Researcher: The target is a histone acetyltransferase from Pseudomonadota, possibly a single domain of it. The site spans a helix end and nearby strands and loops.

Target sequence: MSFDIRQDDLSSGQTRALLALHLDGMHANSPPGHVSALDLSGLQTPDVTVWSAWHDTRIAAIGALKMLPDGTAEIKSMRTHPLFLRQGASAAILERIIAEARRRGMQRLSLETGSGPAFEPALALYRRYGFTSGSAFSGYEKSEFNQFLHRDLTAPQASGSV

Starting nanobody: QVQLQESGGGLVQAGGSLRLSCAASRSISSIARMNWYRQPPGMQRELVATIYRGGFPMYADSVKGRFTISRDRARNTVYLQMNSLKPEDTGVYYCNAVVLSEETEYNVLYWGQGTQVTVSS

Backbone model:
Amino acid sequence: MSFDIRQDDLSSGQTRALLALHLDGMHANSPPGHVSALDLSGLQTPDVTVWSAWHDTRIAAIGALKMLPDGTAEIKSMRTHPLFLRQGASAAILERIIAEARRRGMQRLSLETGSGPAFEPALALYRRYGFTSGSAFSGYEKSEFNQFLHRDLTAPQASGSV
Amino acid sequence: QVQLQESGGGLVQAGGSLRLSCAASRSISSIARMNWYRQPPGMQRELVATIYRGGFPMYADSVKGRFTISRDRARNTVYLQMNSLKPEDTGVYYCNAVVLSEETEYNVLYWGQGTQVTVSS
């Protein structure tokens, strides 16, 4: 199935409904105090870009890129609409995010996610796209619930002038 | 290849201002991101400010409100205006460019030679 990937300004009712579903799912599947998902206002800041995937007039998925002050970026708000599960919508969003993060010159893409059955499909997706387990970032603290994945976008090389 | 040349460093008293310049050897419109790093004496290099191709700036918390990154595309130059300088701002300041590679999945970094900034109390 092919999807139309758009940068999203969060004005559409379908986009907002899918964000609400994402927040509900994070709360339902995370211990109290372990949800770091962005709400609507957090996604409407200059350092955040949101994409949505569409099949005709129906939203299939959302995902976001947040630029961090250290020159890295974080993936946020990844959610597939239940009617479009396992049809490549989240993969298409992730590919767009990786390409855009590289185009912007980000040093690394990172994400924080939870543990348990509800999180395993997303973990499998990230690993397929070259993300690997790593350390906490951006002020997150490691817990028994969360996990951190990273993908480098600049080649390792020595610092300094020629 | 991108060559970067910093200028504008020097000695200044606390509370003073300096403006650093970084001239690039190619159009800064084609560079994904331009950065200023600094290396304080005996410490590791740290990112201070960045400006993306579209003009969006970001700053380290330690310099927000005091430093402003800007650019002049006609002169292929990026600036760092440093106000309300403190002794803690002392260090070598480096210009840095991030360029997309057409041959690999990784971006490439280019560095200037650095310019010394010394803030005396």

Modeller: All structures and outcomes here come from computation, with no measured binding behind them. Numbering is sequential along each chain, without an antibody scheme. Each variant is compared with the template, the best design so far.

Researcher: What does R53Q+L100D+S101W do, across CDR2 and CDR3?

Modeller: It is strongly disfavored by the calculation. In the template, binder Arg53 lies near the like-charged target Arg103, binder Leu100 rests against that arginine, and binder Ser101 makes a backbone hydrogen bond to target Arg102. The variant cannot be placed reliably, so contacts cannot identify the harmful mutation.

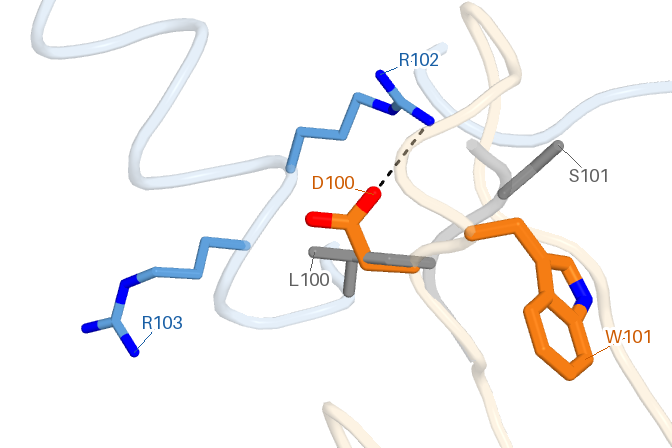
L100D and S101W are shown with old side chains gray, new ones orange, and target Arg102 and Arg103 blue. Throughout, dashed lines are the polar contacts of just the one model drawn; only those that persist from model to model count as bonds in the text.

Researcher: And G54T+L109N, in the same loops?

Modeller: This pair is predicted to be beneficial and becomes the template. Binder position 54 has no steady contact either way. Binder Leu109 lay against target Thr154, whereas Asn109 hydrogen-bonds to target Gln107, replacing a bond from framework Tyr37. Pairing two amides may help, though neither mutation is tested alone.

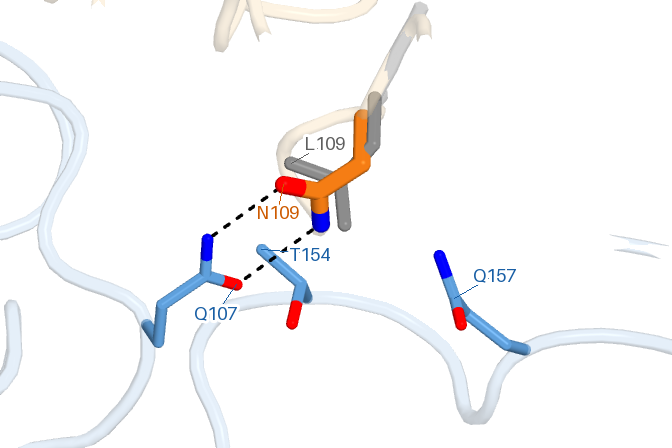
L109N is shown with target Gln107, Thr154 and Gln157.

Researcher: How about Y59R in CDR2 with S101W+Y106H in CDR3?

Modeller: That variant is expected to be a much weaker binder. The mutated positions keep their contacts, but binder Leu100 leaves target Arg103, and the bond to target Gln107 reverts from binder Asn109 to Tyr37. S101W has now appeared in two poor variants, so its bulk is a suspect, though unproven.

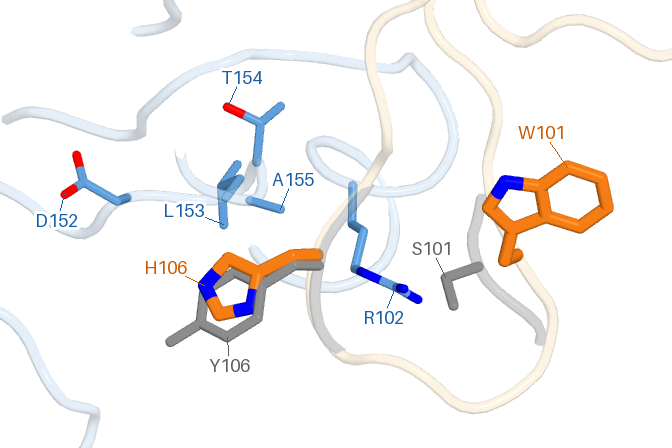
Y106H and S101W appear with target Arg102 and Asp152 through Ala155.

Researcher: What about V98F+L100T in CDR3?

Modeller: The calculation strongly disfavors it. Binder Phe98 keeps valine's contact with target Gly105 and also reaches target Gln107 and Thr154, while binder Thr100 still meets target Arg103. Binder Asn109 again cedes its bond to Tyr37. The ring may crowd this spot, or threonine may cover the arginine less well.

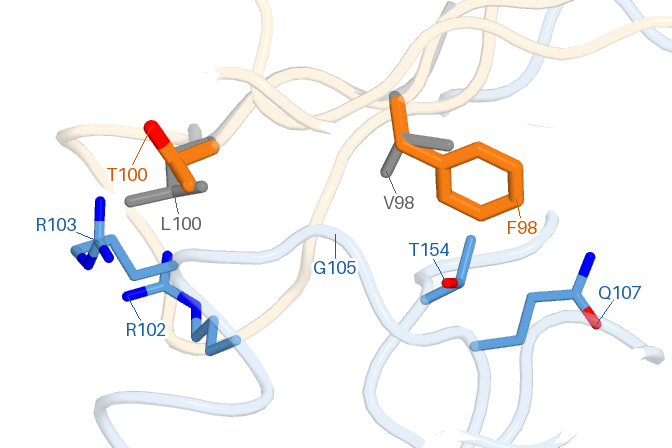
V98F and L100T are drawn with target Arg103, Gly105, Gln107 and Thr154.

Researcher: And A32W in CDR1?

Modeller: It is predicted to be highly deleterious. Binder Ala32 sits against target Arg104, but with tryptophan the nanobody shifts, and the ring meets target Lys142, Ser143 and Glu144. The packing of binder Leu100 and the bond from Asn109 are lost. The original spot probably lacks room for an indole.

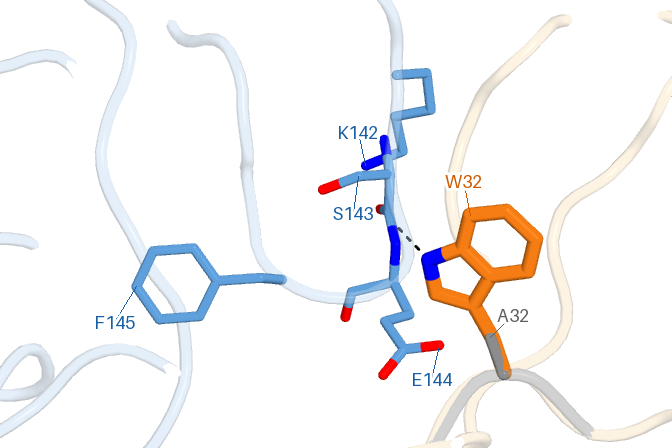
A32W is shown with target Lys142 through Phe145, with the old binder laid onto the new pose.

Researcher: What does A32R do there?

Modeller: Arginine is disfavored, though less severely. It packs against target Arg103 and hydrogen-bonds to its backbone, and binder Arg33 gains a backbone partner in target Gly71. However, it brings positive charges together, and binder Leu100 loses target Arg103. Those costs seem to outweigh the added bonds.

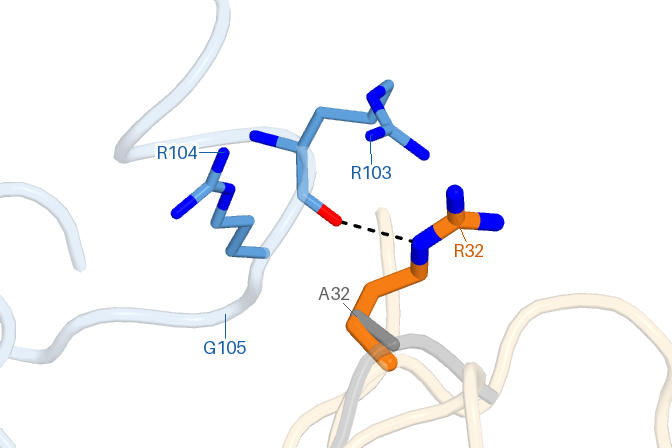
A32R appears with target Arg103, Arg104 and Gly105.

Researcher: How does S101G+Y106R fare in CDR3?

Modeller: It is predicted to be neutral, so the template stays. Binder Gly101 loses serine's backbone bond to target Arg102, while binder Arg33 gains one with target Gly71. Binder Arg106 lies along target Leu153, Thr154 and Ala155 as tyrosine did, suggesting that a ring is optional there.

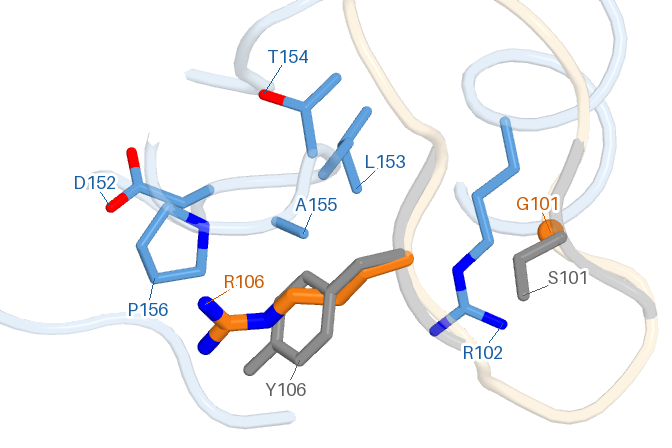
Y106R and S101G are shown with target Arg102 and Asp152 through Pro156.

Researcher: And E105G, in that loop?

Modeller: The calculation finds little difference, and the mutation is not kept. Binder position 105 bonds to target Arg102 through its backbone, which glycine can also do. Binder Asn107 gains contacts with target Gly105 and Met106, perhaps offsetting lost packing by binder Leu100.

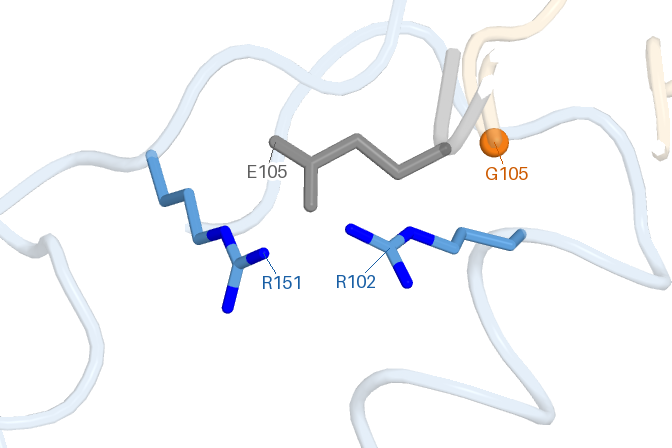
E105G is drawn with target Arg102 and Arg151.

Researcher: What about R33L+Y59V, in CDR1 and CDR2?

Modeller: A much weaker binder is expected, with no dependable docking. In the template, binder Arg33 hydrogen-bonds to the backbone of target Gly105, which leucine's side chain cannot do. Binder Tyr59 only grazes target Pro69, making R33L the likelier cause, though it is not isolated.

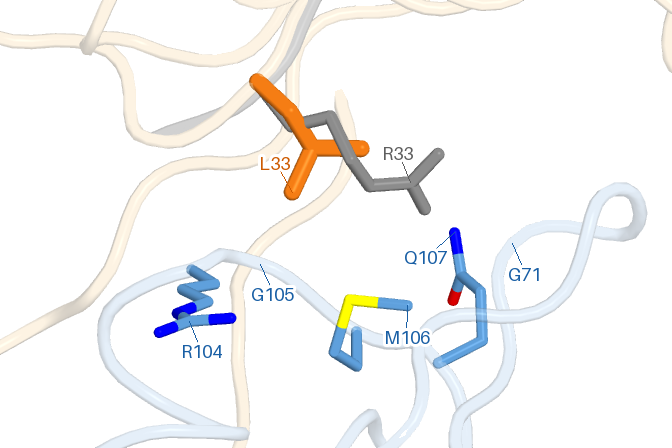
R33L is laid onto the earlier pose, with target Gly71 and Arg104 through Gln107.

Researcher: And R53Q in CDR2 with V98Q+N107M in CDR3?

Modeller: This combination is strongly disfavored. In the template, binder Val98 touches target Gly105, and binder Asn107 bonds to target Arg102 and Leu153. The variant's placement is too uncertain to explain the result. Any relief of charge repulsion by R53Q fails to rescue either combination containing it.

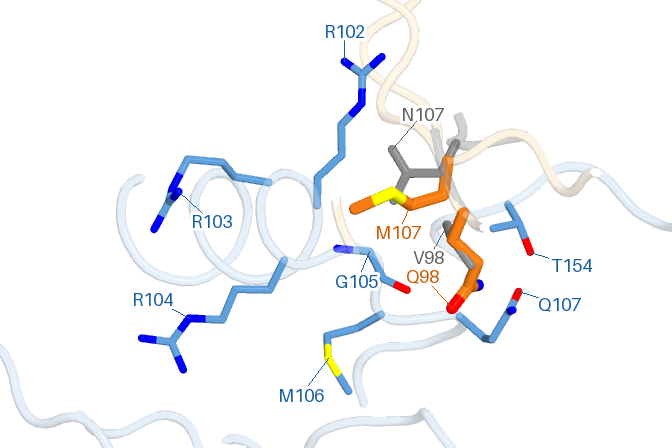
N107M and V98Q are laid onto the earlier pose, with target Arg102 through Gln107 and Thr154.

Researcher: What does E105G+Y106L do in CDR3?

Modeller: The prediction is neutral, leaving the template unchanged. The backbone bond to target Arg102 survives, and binder Leu106 covers target Leu153 through Ala155 as tyrosine did. Both positions appear tolerant.

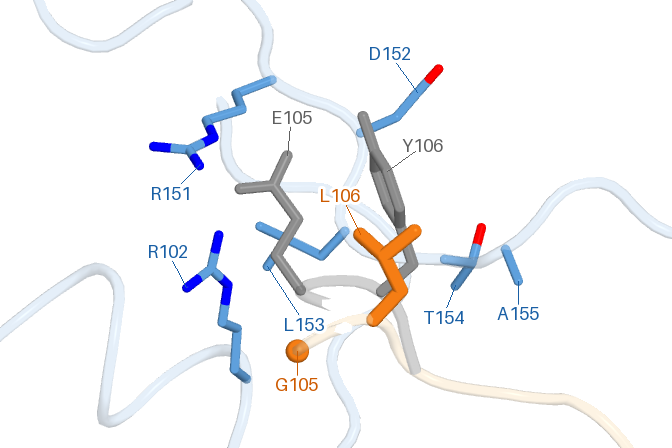
Y106L and E105G appear with target Arg102 and Arg151 through Ala155.

Researcher: How about A32Y+T104S+E105I, spanning CDR1 and CDR3?

Modeller: It is predicted to be severely deleterious, and no trustworthy complex emerges. Binder Thr104 and Glu105 bond to target Arg102 through backbone atoms, which their replacements also have. Given A32W, I suspect the ring replacing alanine beside target Arg104, but contacts cannot confirm that.

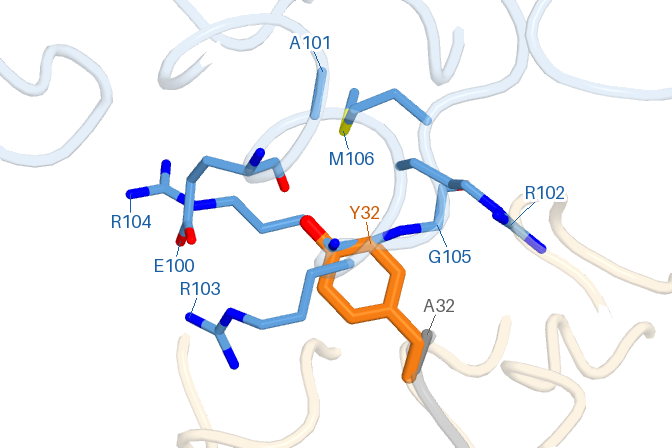
A32Y is laid onto the earlier pose, with target Glu100 through Met106.

Researcher: And N107V in CDR3?

Modeller: This variant is expected to be a stronger binder and becomes the template. Binder Val107 gives up asparagine's hydrogen bonds to target Arg102, keeps the backbone bond with target Leu153, and packs against target Arg102 and Thr154. A compact nonpolar group may suit their carbon atoms while avoiding the cost of stripping water from an amide.

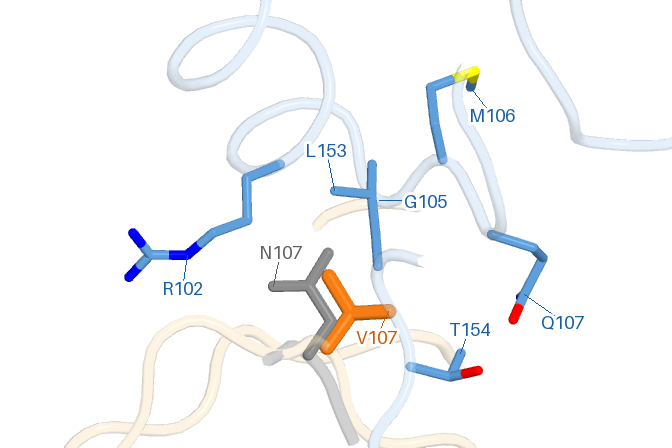
N107V is shown with target Arg102, Gly105, Leu153 and Thr154.

Researcher: What about Y52F+Y59F in CDR2 with V98S in CDR3?

Modeller: The calculation favors it, and all three enter the template. Binder Phe52 keeps tyrosine's contacts with target Met67, Arg104 and Met106, so the hydroxyl looks dispensable. Binder Phe59 still only brushes target Pro69. Binder Ser98 stays against target Gly105 and adds a hydrogen bond to target Gln107. Meanwhile, binder Glu105 switches its salt bridge from target Arg151 to Arg102. No single mutation can take the credit.

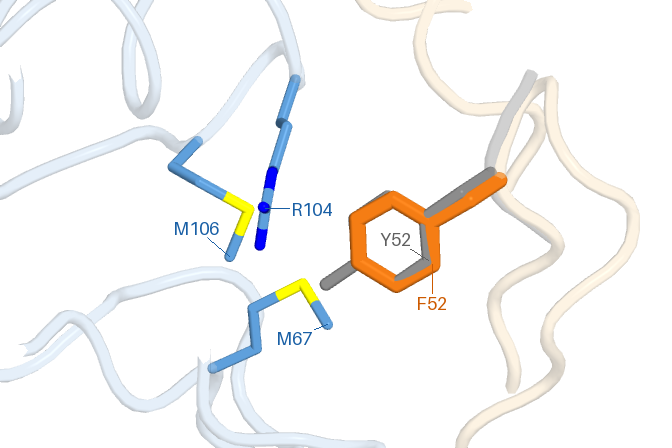
Y52F is drawn with target Met67, Arg104 and Met106.

Researcher: And A32D in CDR1?

Modeller: Aspartate is strongly disfavored. It touches target Arg103 in place of Arg104 and forms no salt bridge, despite the opposite charges. Partly burying an unpaired carboxylate may be costly, and every replacement tried here is larger than alanine.

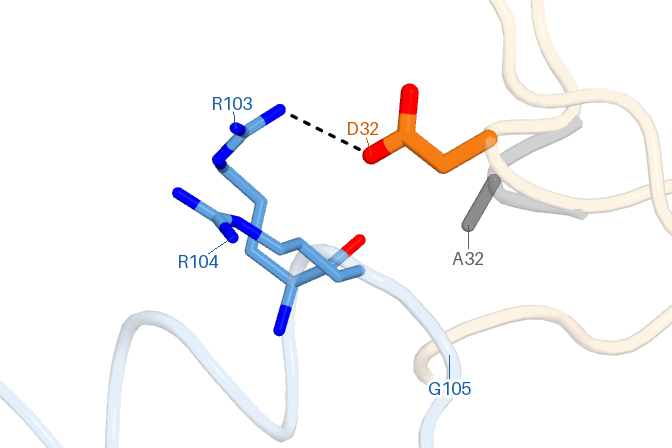
A32D appears with target Arg103, Arg104 and Gly105.

Researcher: Which design comes out best overall?

Modeller: The one carrying Y52F+G54T+Y59F+V98S+N107V+L109N. It is strongly favored over the start, and its interface is confidently predicted.

Final sequence: QVQLQESGGGLVQAGGSLRLSCAASRSISSIARMNWYRQPPGMQRELVATIFRTGFPMFADSVKGRFTISRDRARNTVYLQMNSLKPEDTGVYYCNASVLSEETEYVVNYWGQGTQVTVSS

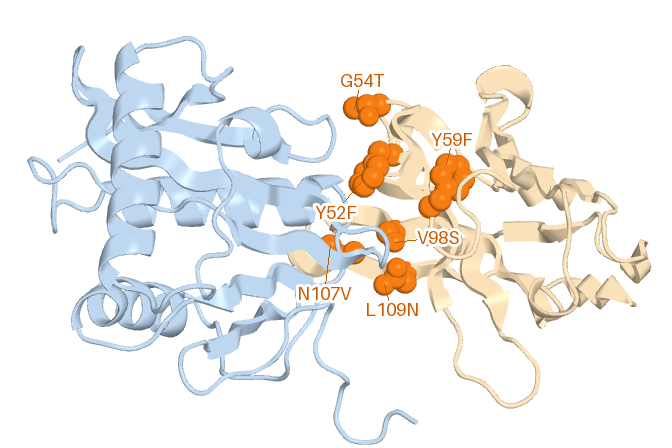
The whole complex shows the target pale blue, the binder pale orange, and side chains changed from the start as orange spheres.

Researcher: What does this target want from a binder?

Modeller: The predictions favor a close fit around target Arg102 through Gln107. On the binder, that means small Ala32, Arg33 bonding to the target backbone, nonpolar Leu100 and Val107 against the arginines, and polar Ser98 and Asn109 reaching the glutamine. Hydrophobic binder Phe52, Phe56 and Met58 surround target Met67, though the latter two are never varied. Binder positions 105 and 106 accept some substitutions.

The predictions argue against bulk or charge at binder position 32, even a charge opposite to the target's. Less certainly, because the evidence comes from combinations, they disfavor losing Arg33 or Leu100, enlarging position 98, and placing tryptophan at 101.